# Substitutions in a minibinder against a DUF2171 protein

The site on this DUF2171 domain-containing protein from Pseudomonadota is highly polar: an acid-rich helix, with nearby loops carrying further charged groups. Water already solvates such groups well, so a binder must compensate for the water it displaces. All structures and binding effects here are computed, and none of the binders has been made or assayed.

Target sequence: MVDATQIKEHAEVVGSDGQHVGTVDHMEGADRIKLTKRDQDADGKHHYIPLSWVQSVDGSQVRLAKTRDEAESEWQAA

Starting minibinder, 83 residues: SQEAQQKIRNVVQKIREHRESLAEAETVDQVQRLMRKLGRLHRYTVKNMAKFPAEFAILRMLLRQVIRLMILARIKGQRLANQ

Here is the predicted structure of the unmutated complex.
């Protein structure tokens, strides 16, 4: 499991298919990633994805085990 | 199954969100963005229809609602472009 401290502010989040999902705002607690509302795909809303979706982290990119379609259809809007 | 029921709940929630976004859209750009999101929801729903054949009928009904929203969004986009 990816460690929460690896999730950096401003990191790009991509799906397993490489498609852009969002941009990290910060970790919300120990197990949720809050995505910035300022991302063009966010529609002005923060969204939350669980840390358990993260497959890998490479520098400033967070890669999910879900595709963009799945992430967008399953994430939690705020 | 519980997995299939969760996927159904996800689609229902996204349909509600997109219906609200369509009602609130005031520009061609907003409608075009919404059309791309509806396309993603369409693909997600189709994938889950294939994965969960026992829930095919429910997911097909939801897919029809997605398609209806796509039609309504296209109409609204054309109307806004003509202003």
């Amino acid at each position: 499991m990816v460690d929460a401290t690896q999730i950096k502010e401003h990191a790009e989040v991509v799906g397993s298919d490489g498609q852009h999902v969002g941009t990290v705002d910060h970790m919300e607690g120990a197990d949720r990633i809050k995505l910035t509302k300022r991302d063009q795909d966010a529609d002005g809303k923060h969204h939350y994805i669980p840390l358990s979706w993260v497959q890998s982290v490479d520098g400033s990119q967070v890669r999910l085990a879900k595709t963009r379609d799945e992430a967008e259809s399953e994430w939690q809007a705020a | 199954s519980q997995e299939a029921q969760q996927k159904i709940r996800n689609v229902v929630q996204k349909i509600r969100e997109h219906r609200e976004s369509l009602a609130e859209a005031e520009t061609v750009d907003q409608v075009q963005r919404l059309m791309r999101k509806l396309g993603r929801l369409h693909r997600y729903t189709v994938k889950n229809m294939a994965k969960f054949p026992a829930e095919f009928a429910i997911l097909r009904m939801l897919l029809r609602q997605v398609i209806r929203l796509m039609i309504l969004a296209r109409i609204k986009g054309q109307r806004l472009a003509n202003q």

Each variant is built on and compared with the baseline, the best design so far. Residues belong to the binder unless identified as the target's.

## R33T

Arg33, on helix 2, only grazes target loop residues Gln40 and Asp43. Threonine here is expected to reduce affinity, and the starting design remains the baseline. The variant has no reliable pose, but a short side chain may leave the loop out of reach.

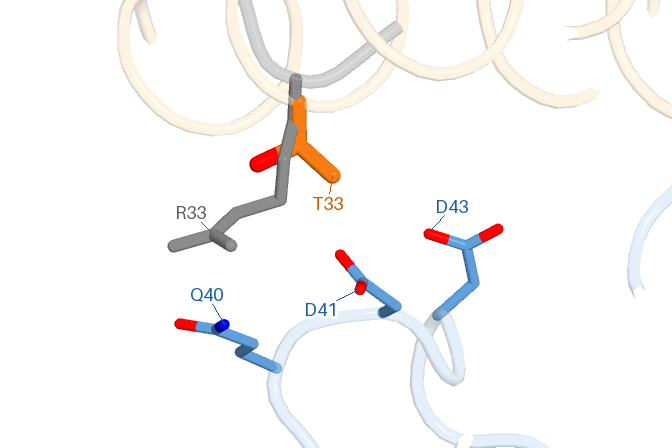
R33T beside target Gln40, Asp41 and Asp43, with the old side chain gray, the new one orange and target residues blue. Each close-up shows one of several predicted models, with close polar atoms joined by dashes; the text goes by what most predictions agree on, which may be fewer bonds.

## E17H and R33Q

Glu17, on helix 1, has no consistent target partner, while Arg33 brushes target Gln40 and Asp43. The pair ranks lower and is dropped. Its placement is uncertain; losing a positive charge near the acidic loop could matter, but so could the new histidine.

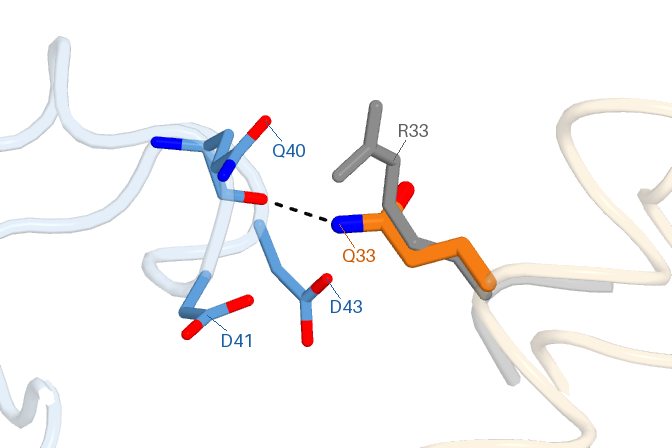
R33Q near target Gln40, Asp41 and Asp43.

## K47A

Lys47, on helix 2, makes marginal contact with target Glu70. Trimming it to alanine is predicted to diminish binding, so lysine stays. Ala47 has no persistent contact, suggesting that even a loose attraction between opposite charges contributes.

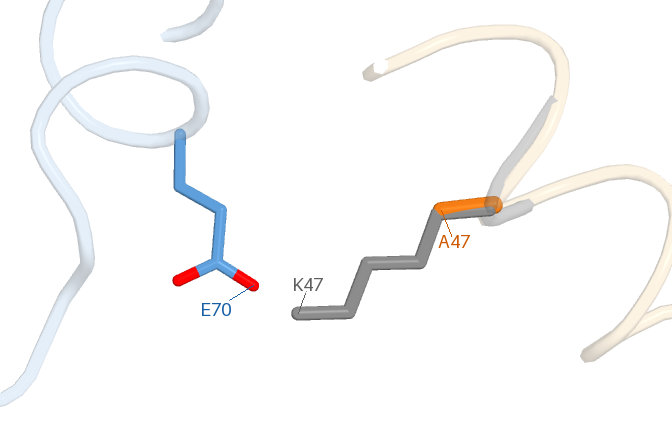
K47A with target Glu70.

## N10T and K37R

Asn10, on helix 1, rests against target Glu74. Lys37, on helix 2, hydrogen-bonds to the backbone of target Asp41 and lies against target Asp43, forming a salt bridge. This variant ranks far lower and is set aside. No dependable pose emerges. Threonine's branching or arginine's broader tip may fit poorly, but their effects cannot be separated.

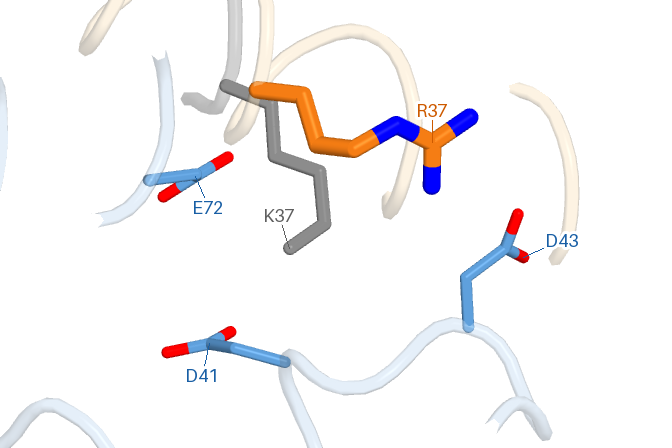
K37R among target Asp41, Asp43 and Glu72.

## Y44R

Tyr44, on helix 2, lies across Glu70, Ser73 and Glu74 of the target helix and hydrogen-bonds to that Glu74. Arginine is expected to reduce affinity sharply, leaving the baseline unchanged. The complex cannot be modelled with confidence. Complementary charge apparently does not replace the ring's flat packing surface and its hydroxyl.

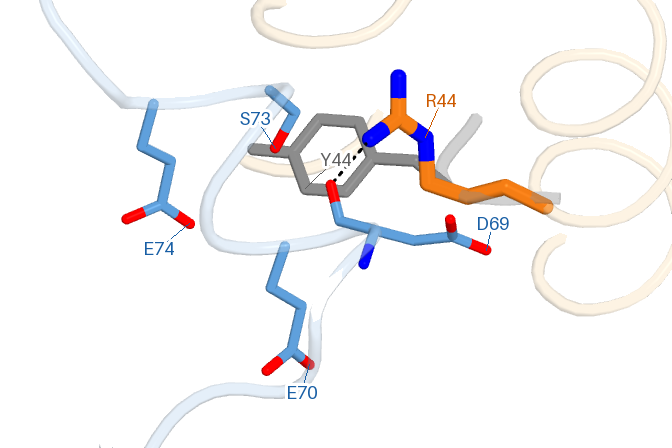
Y44R facing target Asp69, Glu70, Ser73 and Glu74.

## K7D and N10L

Lys7, on helix 1, sits near the like charge of target Lys66 but forms a salt bridge with target Glu74, which Asn10 also touches. Together the substitutions are predicted to diminish binding greatly, and neither is kept. The pose is unresolved. Plausibly, aspartate repels target Glu74, or leucine makes a poor neighbour for its carboxylate.

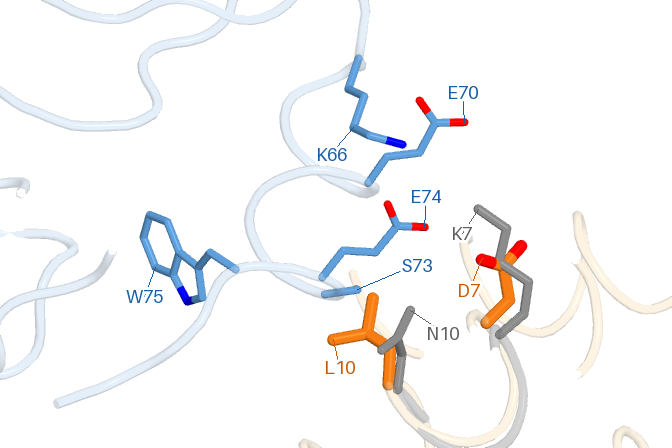
K7D and N10L laid onto the earlier design's pose, with target Lys66, Glu70, Ser73, Glu74 and Trp75.

## K14R and A54G

Lys14, on helix 1, hydrogen-bonds to the backbone of target Glu72 and leans on target Ser73. Ala54, in a loop, has no regular target contact. The combination is expected to enhance affinity substantially and becomes the baseline.

Arg14 hydrogen-bonds to the target backbone at Glu72, Ser73 and Trp75, and nestles against the latter two. Elsewhere, Glu17 gains a hydrogen bond to target His47, Glu20 forms a salt bridge with target Lys45, and Arg33 settles against target Gln40. Arginine's guanidinium can donate hydrogen bonds in several directions, which probably suits the carbonyls exposed where the target helix ends. Gly54 arrives with it, however, so neither substitution can take sole credit.

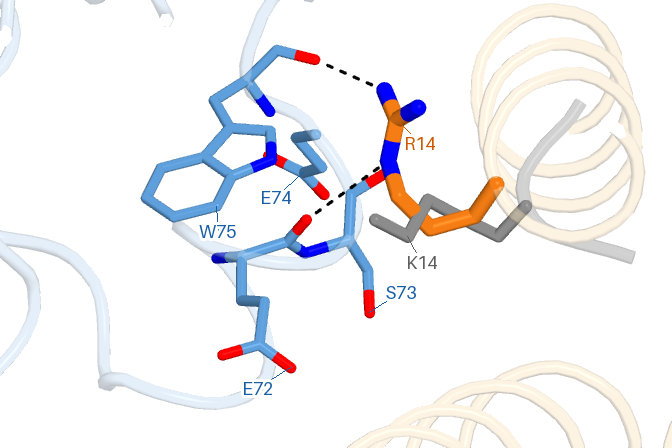
K14R with target Glu72, Ser73, Glu74 and Trp75.

## E20V and R43Y

Both original residues form salt bridges: Glu20, on helix 1, with target Lys45, and Arg43, on helix 2, with target Asp69. The variant ranks far below the baseline and is discarded.

Val20 and Tyr43 only skim those partners. Glu17 now presses against target His47, and Ser21 hydrogen-bonds to target Lys45. Arg40 gains a salt bridge to target Asp69 but loses its packing against target Glu72. These adjustments seem insufficient to repay the lost charge pairs.

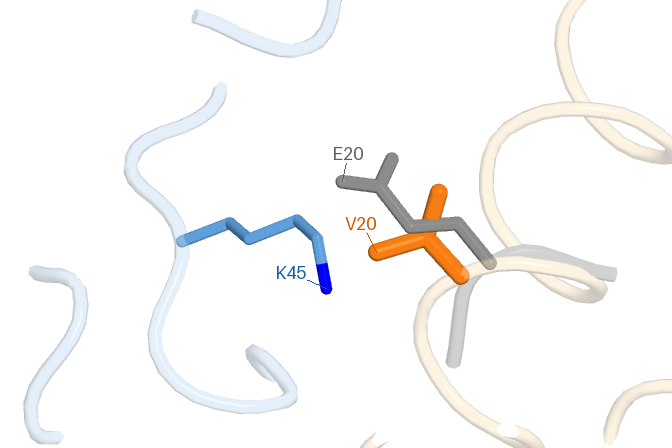
E20V beside target Lys45.

## Y44R and V46K

Tyr44 covers target Glu70, Ser73 and Glu74, whereas nearby Val46 makes no lasting target contact. Replacing both is predicted to diminish binding strongly, and the baseline holds. There is no trustworthy pose. Given the earlier Y44R result, losing tyrosine may be explanation enough.

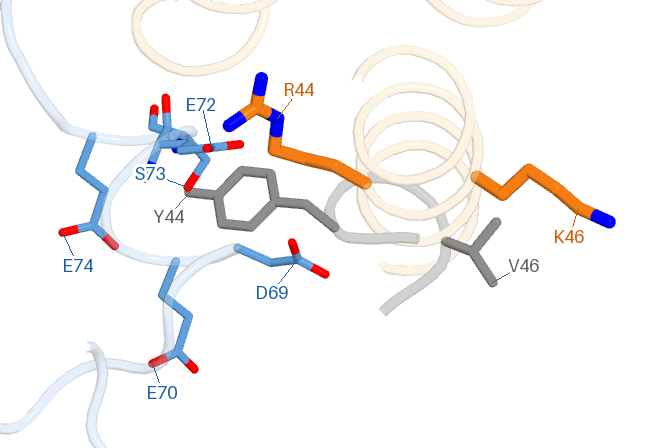
Y44R and V46K with target Asp69, Glu70, Glu72, Ser73 and Glu74.

## K37Y and K47L

In this baseline, Lys37 touches target Asp41 and Asp43, hydrogen-bonds to the former's backbone and forms a salt bridge with target Glu72. Lys47 pairs with target Glu70. The double substitution ranks much lower and is not retained. Its binding geometry is unclear, but removing two positive charges that face carboxylates is a likely cost.

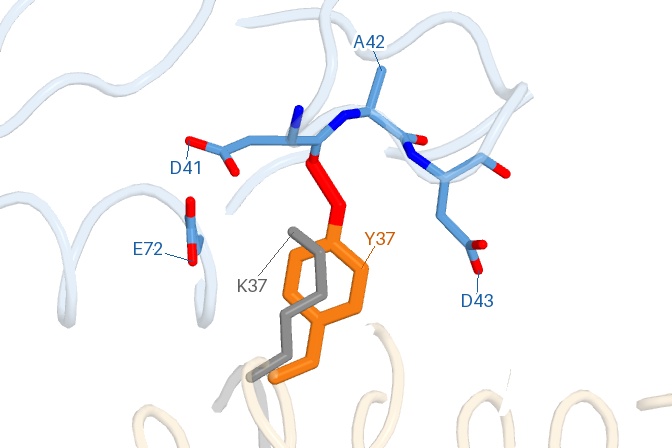
K37Y near target Asp41, Ala42, Asp43 and Glu72.

## N10Q

Asn10 sits against target Glu74, and glutamine extends the same amide by one methylene. The change is expected to reduce affinity, so asparagine stays. Gln10 still rests on target Glu74, and the contacts do not explain the difference.

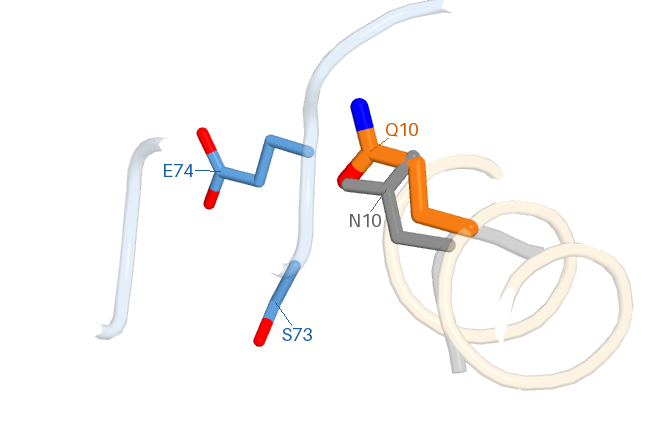
N10Q next to target Ser73 and Glu74.

## R60M

Arg60, on helix 3, has no stable contact with the target. Methionine is predicted to boost binding and joins K14R and A54G in the baseline. Met60 has no regular partner either, so the contacts leave the gain unexplained. An indirect effect on the binder's fold is possible.

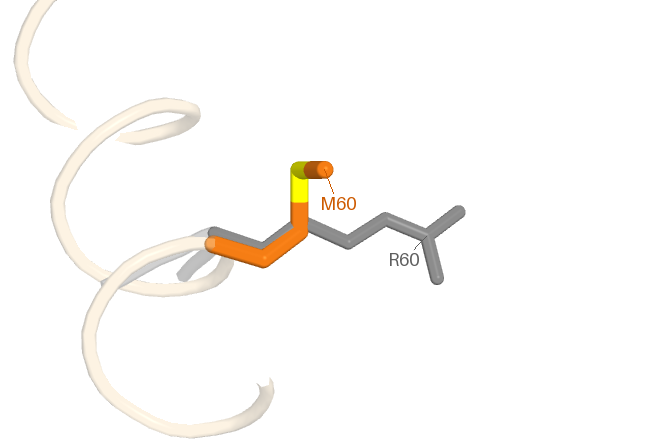
R60M, with no target residue close enough to be drawn.

## R40K

Arg40, on helix 2, lies against target Arg68, Asp69 and Glu72, forming a salt bridge with the glutamate despite the nearby like charge. With lysine, the variant ranks far lower and is rejected. No convincing pose is found. Since charge is preserved, arginine's reach or planar tip probably matters.

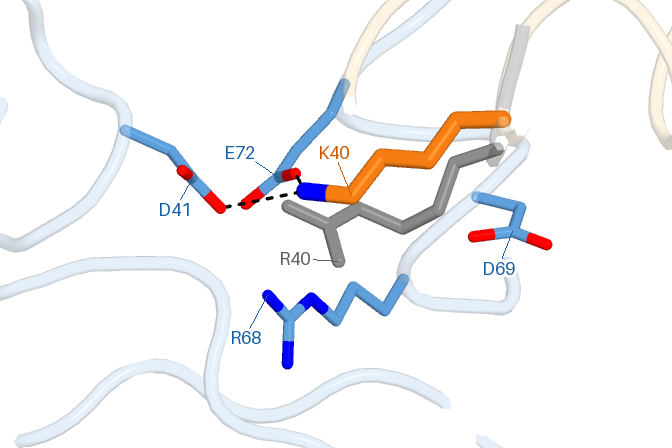
R40K among target Asp41, Arg68, Asp69 and Glu72.

## Y44K

Tyr44 spans target Glu70, Ser73 and Glu74, hydrogen-bonding to the last. Lysine is expected to reduce affinity greatly, and tyrosine remains. The variant cannot be placed reliably. As with arginine, a flexible cation seems a poor substitute for the phenol ring.

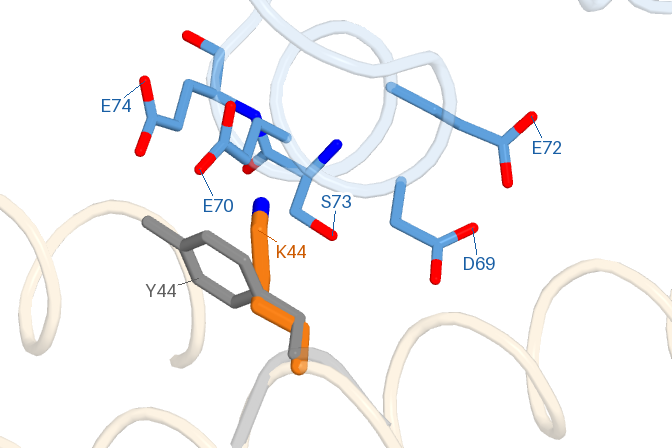
Y44K laid onto the earlier design's pose, with target Asp69, Glu70, Glu72, Ser73 and Glu74.

## R33S

Arg33 now rests against target Gln40. Shortening it to serine is predicted to diminish binding markedly, so the baseline stands. Ser33 makes only glancing contact with target Gln40 and Asp43. Alongside the threonine and glutamine variants, this suggests a need for length, positive charge or both.

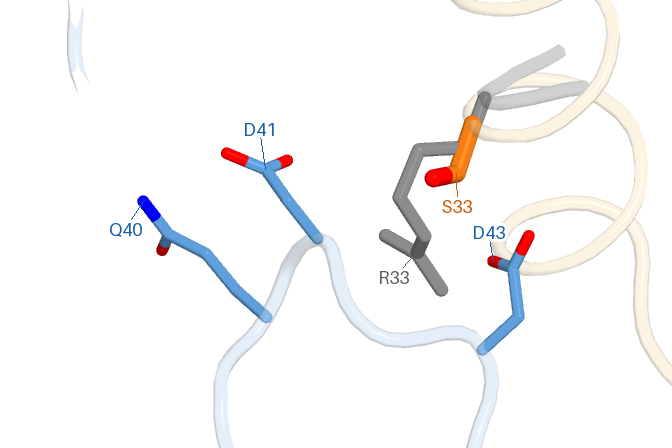
R33S beside target Gln40, Asp41 and Asp43.

## R40Y

Arg40 contacts target Arg68 and Asp69 and pairs with target Glu72. The tyrosine variant ranks far lower and is not carried forward. Its pose is uncertain, but a flat, neutral ring presumably cannot make up for the salt bridge.

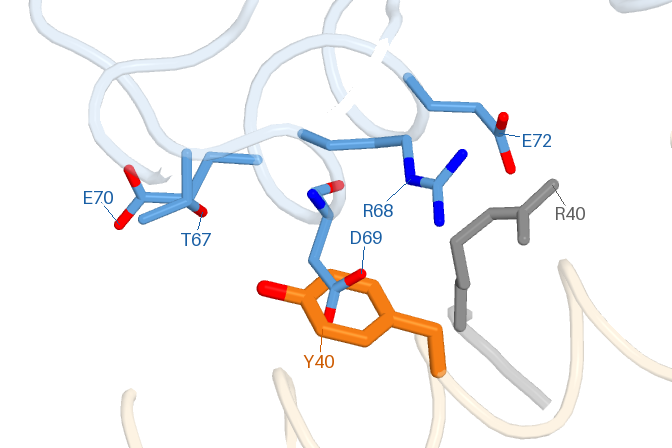
R40Y laid onto the earlier design's pose, with target Thr67, Arg68, Asp69, Glu70 and Glu72.

## Final design: K14R, A54G and R60M

The best design carries these three substitutions, ranks far higher than the start and has a confidently predicted interface.

Final sequence: SQEAQQKIRNVVQRIREHRESLAEAETVDQVQRLMRKLGRLHRYTVKNMAKFPGEFAILMMLLRQVIRLMILARIKGQRLANQ

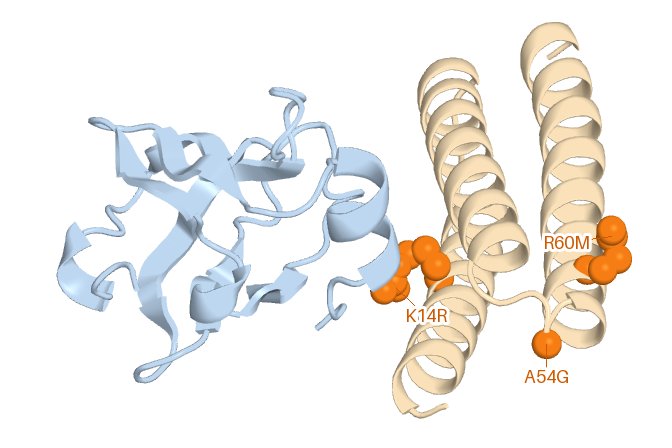
The whole final complex, with the target pale blue, the binder pale orange and side chains that differ from the start as orange spheres.

## What this target wants from a binder

The predictions favor two helices presenting long, positive side chains around a tyrosine. On helix 2, Tyr44 supplies a ring and a hydrogen bond against the target helix, and Arg40 provides both shape and charge at target Glu72. Arg33 reaches target Gln40, and Lys47 pairs with target Glu70. Single substitutions support all four choices, as well as the compact amide of Asn10 on helix 1.

Paired substitutions give less direct support to Arg14 as a donor to the target backbone, Lys37 at the target's acidic loop, and Lys7 and Arg43 as partners for target Glu74 and Asp69. Gln13 and Glu17 add modelled hydrogen bonds to target Gln76 and His47. Outside the contact surface, Met60 is favored, while Gly54's own contribution is unknown.

The predictions argue against shortening or neutralizing the basic side chains that face the target, and against trading Tyr44 for more positive charge. They also caution against treating lysine and arginine as interchangeable: on this acidic surface, side-chain shape appears to matter along with charge.